# Designing a minibinder against a Tudor domain protein

How can a helical binder grip a surface made largely of loops? This site, on the hypervirulence associated protein TUDOR domain-containing protein from Enterobacterales, mixed small residues and exposed backbone with aromatic and positively charged side chains. A partner had to cover the nonpolar surfaces while satisfying any polar groups it shielded from water. All structures and binding outcomes here were predicted, not measured.

Target sequence: MSQKEFAVGDEVTWTSQAQGYEREKTGTVVAVLKPHANFTNKHRESFPDLFKSAGVGYPRDEISYVVSVPQGKTGKAKPKHYWPRTSALKAAK

Starting binder: SAREEELMEILAEFSLTIRENARAAAQQPPSPEAEEQIRQGDEDLASHIRYLLRSYDSRLTARLLLQIAPQVAPRDARIIRRVVREEMQ

Predicted structure:
């Protein structure tokens, strides 16, 4: 079995559903979580918005990635962070 | 030992995750999406407890998990106690 493998700095894209709509998101990998690894205090300090959703943060059985998505037209607003399922990620062009 | 120290660090972080998850769940508006996120979280919590019990010294892990249980929300404590009981029989 092969697993997708990305590194910090890679650009990735995925489709998510929000309130009945599919949305394509593109962002940059900012953290790699080894299988079964907990998020650390440093992660909580770096991506506090990520931990405001229920169901986020329990270790997963596979390698996974925190993705930073720029906000606003110029990308200067605070980015949002996501933890998509690894199977949903594709390399961005 | 180094492995026991690793387990202690893992469980400290895990305890924080459990509490953060409970806080997020309490603050989310009710919705089918929130309910599904909570259900998925329960399954992930149980799955990770099983992983720890199978991967580290199971007696030490169970003891430490049972010390965590009174410090978390009753829903999460029930899951911890149930899974430990199931895995340690």
């Amino acid at each position: 079995m092969s697993q997708k493998e990305f590194a910090v700095g890679d650009e990735v894209t995925w489709t998510s559903q929000a309130q009945g709509y599919e949305r394509e998101k593109t962002g940059t990998v900012v953290a790699v979580l080894k299988p079964h690894a907990n998020f650390t205090n440093k992660h909580r300090e770096s991506f506090p918005d990520l931990f405001k959703s229920a169901g986020v943060g329990y270790p997963r059985d596979e390698i996974s990635y925190v993705v930073s998505v720029p906000q606003g037209k110029t990308g200067k607003a605070k980015p949002k962070h996501y933890w998509p399922r690894t199977s949903a990620l594709k390399a961005a062009k | 030992s180094a492995r026991e120290e690793e387990l202690m660090e893992i469980l400290a972080e895990f305890s924080l995750t459990i509490r953060e998850n409970a806080r997020a769940a309490a603050q989310q508006p009710p919705s089918p999406e929130a309910e599904e996120q909570i259900r998925q979280g329960d399954e992930d919590l149980a799955s990770h407890i099983r992983y720890l019990l199978r991967s580290y010294d199971s007696r030490l892990t169970a003891r430490l998990l049972l010390q965590i249980a009174p410090q978390v929300a009753p829903r999460d404590a029930r899951i911890i106690r149930r899974v430990v009981r199931e895995e340690m029989q």

The binder's first two helices met around the target's Tyr58, with flanking salt bridges to target Arg44 and Arg85. Each mutant was made from and compared with the reference, meaning the best design so far.

## Gly41Ile + Tyr51Leu

Gly41Ile + Tyr51Leu gave a far poorer predicted binder. In helix 2, Gly41 had grazed target Gly55 and Tyr58, while Tyr51 had rested against target His36. The mutant could not be placed reliably. Isoleucine may have crowded the target loop, or leucine may have replaced the aromatic ring poorly.

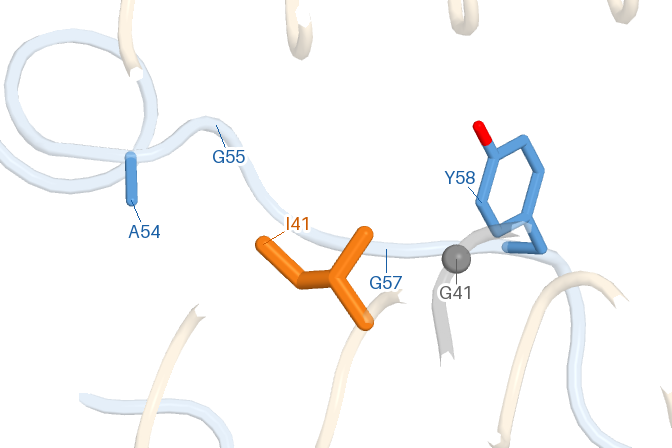
Gly41Ile, with the old residue gray, the new side chain orange and target Ala54, Gly55, Gly57 and Tyr58 blue. Dashes in these pictures mark polar contacts in a single prediction; some don't hold up in repeat predictions, and the text doesn't count them.

## Phe14Glu + Leu45Lys

Phe14Glu + Leu45Lys underperformed in silico. Both original side chains had pressed against target Tyr58, one from each helix, and no trustworthy complex emerged without them. Burying charges beside that ring was probably costly, since charged groups resist giving up their water.

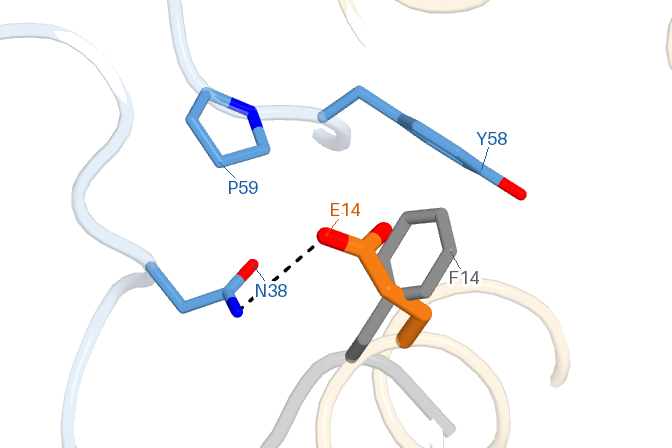
Phe14Glu with target Asn38, Tyr58 and Pro59.

## Gln28Val

Gln28Val left predicted binding about the same and was not kept. Valine in this binder loop gave up glutamine's hydrogen bond to the target's Ala54 backbone, while binder Phe14 gained contact with target Pro59. That hydrogen bond appeared dispensable.

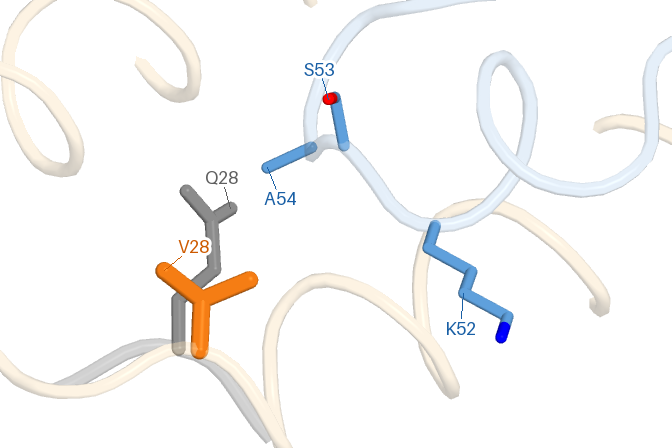
Gln28Val with target Lys52, Ser53 and Ala54.

## Gln37Phe + Asp44Leu

Gln37Phe + Asp44Leu roughly matched the reference in silico and was set aside. In helix 2, Phe37 extended the contact with target Ala54 to Gly55. Leu44 still met target Tyr58 but forfeited the salt bridge to Arg85, and binder Asn21 and Gln28 lost hydrogen bonds to the target backbone. Added nonpolar contact may have offset the polar losses.

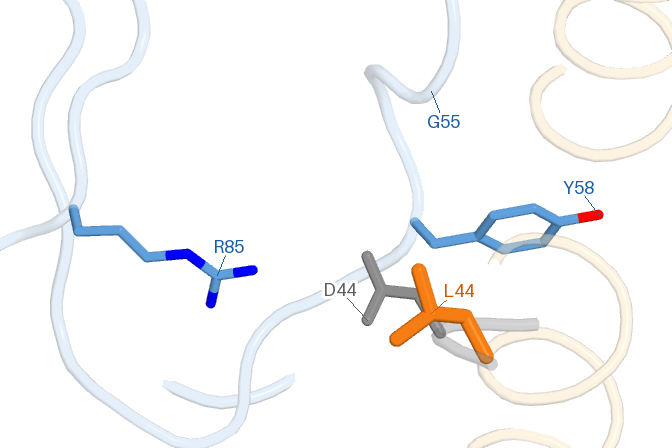
Asp44Leu with target Gly55, Tyr58 and Arg85.

## Gln37Arg + Leu45Val

Gln37Arg + Leu45Val was predicted to weaken binding. Arg37 lost glutamine's contact with target Ala54, whereas Val45 still reached target Tyr58. Contacts also shifted along helix 1, with Asn21 replacing Thr17 against target Gly57. An extra positive charge may have suited this basic site poorly, and valine is a weak helix former, but neither change was tested alone.

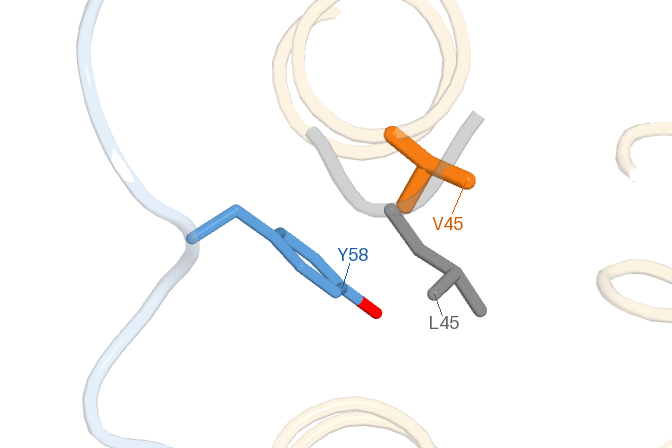
Leu45Val with target Tyr58.

## Leu16His + Asp44Val

Leu16His + Asp44Val underperformed badly in silico and yielded no reliable complex. Binder Leu16 had only brushed target Asn41 and Arg44, whereas binder Asp44 had engaged target Tyr58 and Arg85. The mutant containing Leu44 had tolerated losing the salt bridge, so valine's branching near the backbone, or the new histidine, may have mattered more than the missing charge.

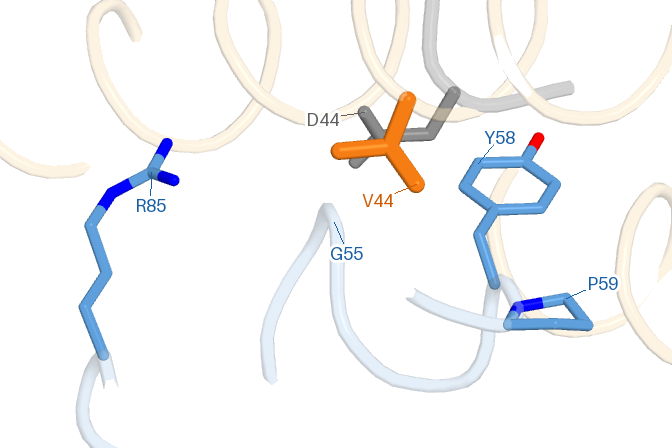
Asp44Val with target Gly55, Tyr58, Pro59 and Arg85.

## Leu45Gln

Leu45Gln produced a better predicted binder and became the reference. Glutamine preserved leucine's packing against target Tyr58 and added a hydrogen bond to it. Tyrosine is both aromatic and polar, so a short hydrocarbon stem ending in an amide plausibly complemented it more fully.

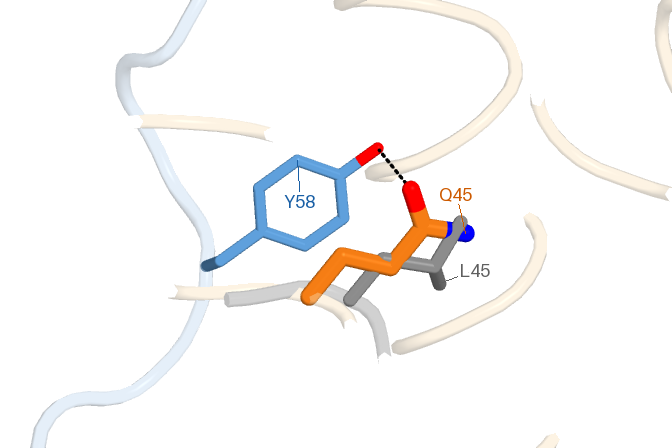
Leu45Gln with target Tyr58.

## Asn21Gly

Asn21Gly was predicted to weaken binding. From helix 1, asparagine had hydrogen-bonded to the backbone of target Gly55 and Val56 and lain against Gly55 and Tyr58. Glycine kept no stable contact. The amide probably helped hold the target loop, although glycine may also have loosened the helix.

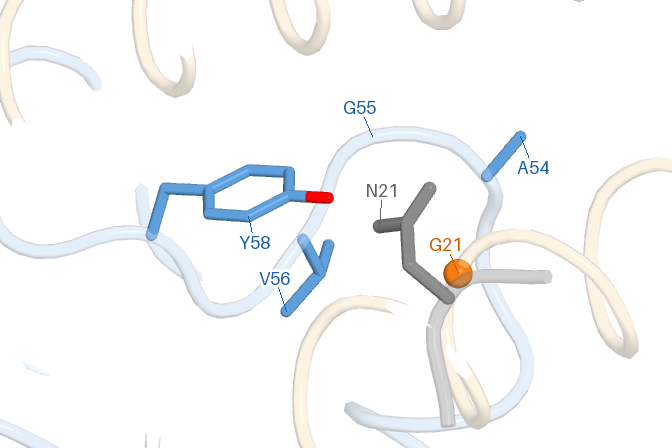
Asn21Gly with target Ala54, Gly55, Val56 and Tyr58.

## Glu13Asn + His48Tyr

Glu13Asn + His48Tyr outperformed the reference in silico, and both changes were carried forward. Asn13 touched target Asn38 more lightly than glutamate had, and Tyr48 kept histidine's contact with target Pro59 but not His36. Elsewhere, binder Glu33 gained packing against target Ala18, while binder Leu16 lost it against target Arg44. These contacts did not readily explain the gain.

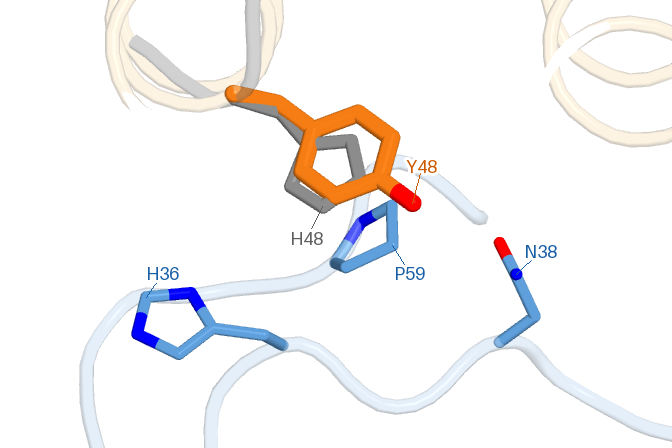
His48Tyr with target His36, Asn38 and Pro59.

## Glu33Ser + Tyr48Gln

With Glu33Ser + Tyr48Gln, the design was a much poorer predicted binder. Early in helix 2, Glu33 had lain against target Gln17 and Ala18 and hydrogen-bonded to the Gln19 backbone; the shorter serine did neither. Gln48 retained target Pro59 and bonded to the His36 backbone, but binder Asp44 lost a salt bridge to target Arg60. Either change could have been responsible.

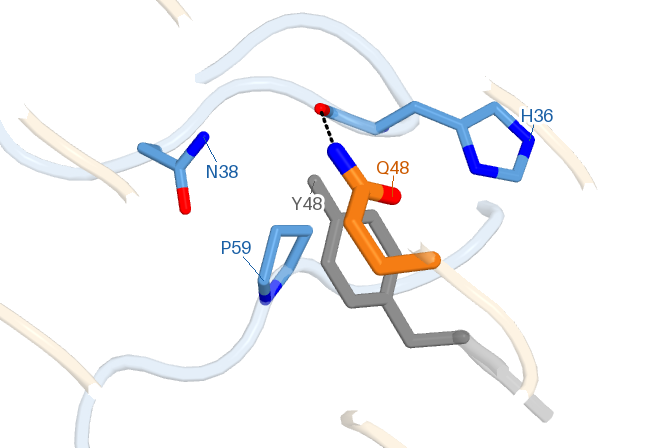
Tyr48Gln with target His36, Asn38 and Pro59.

## Ile18Leu

Ile18Leu was predicted to strengthen binding and was retained. Both isomers contacted target Tyr58 from helix 1, and binder Gln37 gained a hydrogen bond to the target's Ala54 backbone. Leucine branches farther from the backbone and suits helices better, which may have improved how the binder sat around the ring.

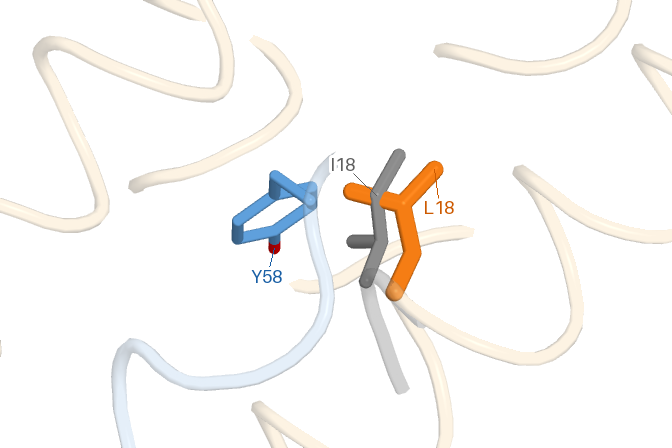
Ile18Leu with target Tyr58.

## Ala24Ile + Asp76Val

Ala24Ile + Asp76Val made little difference in silico, so the reference stood. Ile24 covered target Lys52, Ser53 and Ala54 as alanine had, while Val76, in helix 4, lost a marginal contact with target Tyr58. A new salt bridge from binder Glu33 to target Lys80 may have balanced the one lost between binder Glu20 and target Arg44.

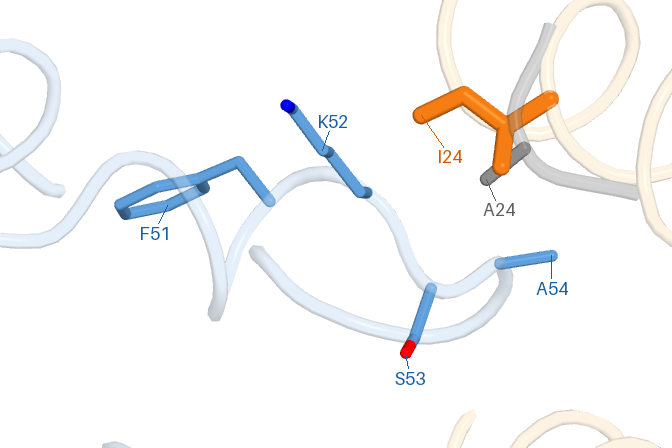
Ala24Ile with target Phe51, Lys52, Ser53 and Ala54.

## Glu33Thr

Glu33Thr yielded a poorer predicted binder. Threonine only skimmed target Gln17 and Ala18, where glutamate had packed, and binder Gln37 lost its hydrogen bond to target Ala54. This isolated change suggested that position 33 needed glutamate's reach or charge, consistent with the earlier serine mutant.

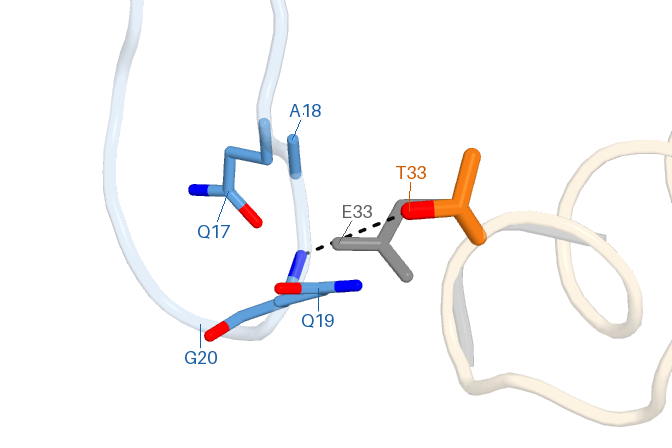
Glu33Thr with target Gln17, Ala18, Gln19 and Gly20.

## Arg23Glu + Ile38Ala

Arg23Glu + Ile38Ala outperformed the reference in silico and replaced it. Binder position 23 had no lasting target contact before or after, and Ala38 only grazed target Ala54, where isoleucine had packed. However, binder Glu33 traded packing on target Ala18 for a salt bridge to Lys25, and binder Glu35 and the Gln40 backbone hydrogen-bonded to target Gln19 and Arg85, respectively. Less bulk may have let helix 2 resettle, or a more negative binder may have suited the basic site.

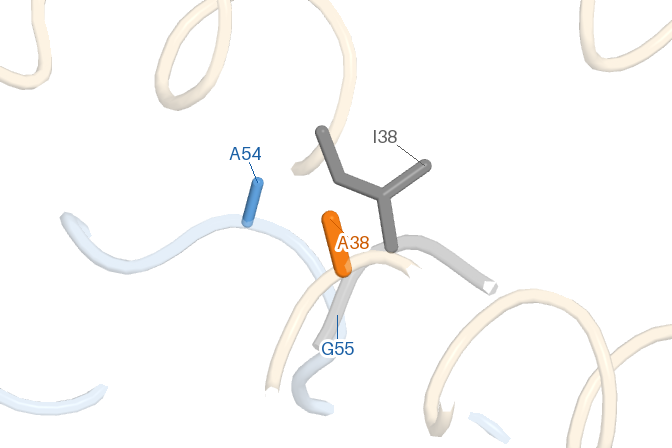
Ile38Ala with target Ala54 and Gly55.

## Phe14Leu + Leu18Phe

Phe14Leu + Leu18Phe was a comparable predicted binder and was not adopted. Both helix 1 positions still contacted target Tyr58, while helix 2 gained some contacts and lost others. The ring apparently accepted either arrangement of these hydrophobic neighbors.

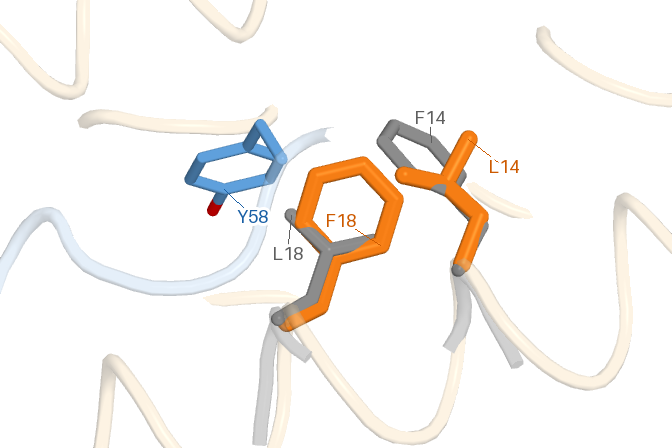
Phe14Leu + Leu18Phe with target Tyr58.

## Pro32Asp + Tyr48His

Pro32Asp + Tyr48His left predicted binding essentially unchanged, and the reference stayed. Asp32 met target Gln19 more fully than proline had, and His48 lay against target Pro59 as tyrosine had. Either ring seemed acceptable at position 48, unless Asp32 masked a loss.

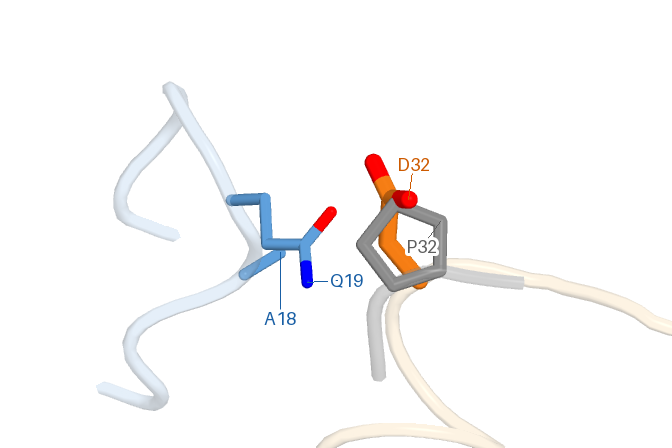
Pro32Asp with target Ala18 and Gln19.

## Thr17Ile + Gln28Glu

Thr17Ile + Gln28Glu performed on a par with the reference in silico and was not kept. Ile17 preserved threonine's packing against target Gly57 and Tyr58, and Glu28 maintained the hydrogen bond to the target's Ala54 backbone. Threonine's hydroxyl appeared unnecessary here.

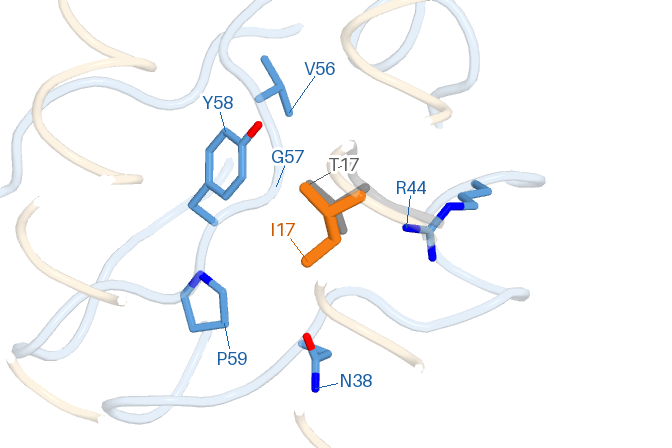
Thr17Ile with nearby target residues, including Arg44, Gly57 and Tyr58.

## The resulting design

The best design carried Glu13Asn + Ile18Leu + Arg23Glu + Ile38Ala + Leu45Gln + His48Tyr. It was a far better predicted binder than the start, with a confidently modelled interface.

Final binder: SAREEELMEILANFSLTLRENAEAAAQQPPSPEAEEQARQGDEDQASYIRYLLRSYDSRLTARLLLQIAPQVAPRDARIIRRVVREEMQ

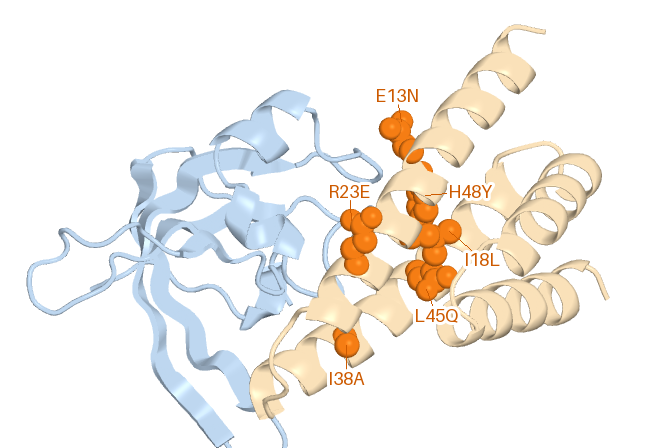
The final complex, with the target pale blue, the binder pale orange and side chains that differ from the start as orange spheres.

## What this target wanted from a binder

The predictions favored surrounding target Tyr58 with hydrophobic side chains at binder positions 14 and 18, with leucine preferred over isoleucine at 18. They preferred glutamine to leucine at 45, although its hydrogen bond was absent from the final model. Single changes also supported Asn21, whose amide engaged the target loop's backbone, and the long, acidic Glu33, which ultimately paired with target Lys25.

Less certainly, the predictions favored a ring at binder position 48 against target Pro59, Tyr51 against target His36, and small residues at binder positions 38 and 41. Binder Glu20 paired with target Arg44, and binder Asp44 with target Arg60 and Arg85, though some mutants lost salt bridges without a net penalty.

The clearest things to avoid were removing the side chain at 21 and replacing Glu33 with a short, neutral residue. Charges at 14 and 45, bulk at 41, and valine at 44 or 45 also appeared in poorer predicted binders, but only as parts of paired changes.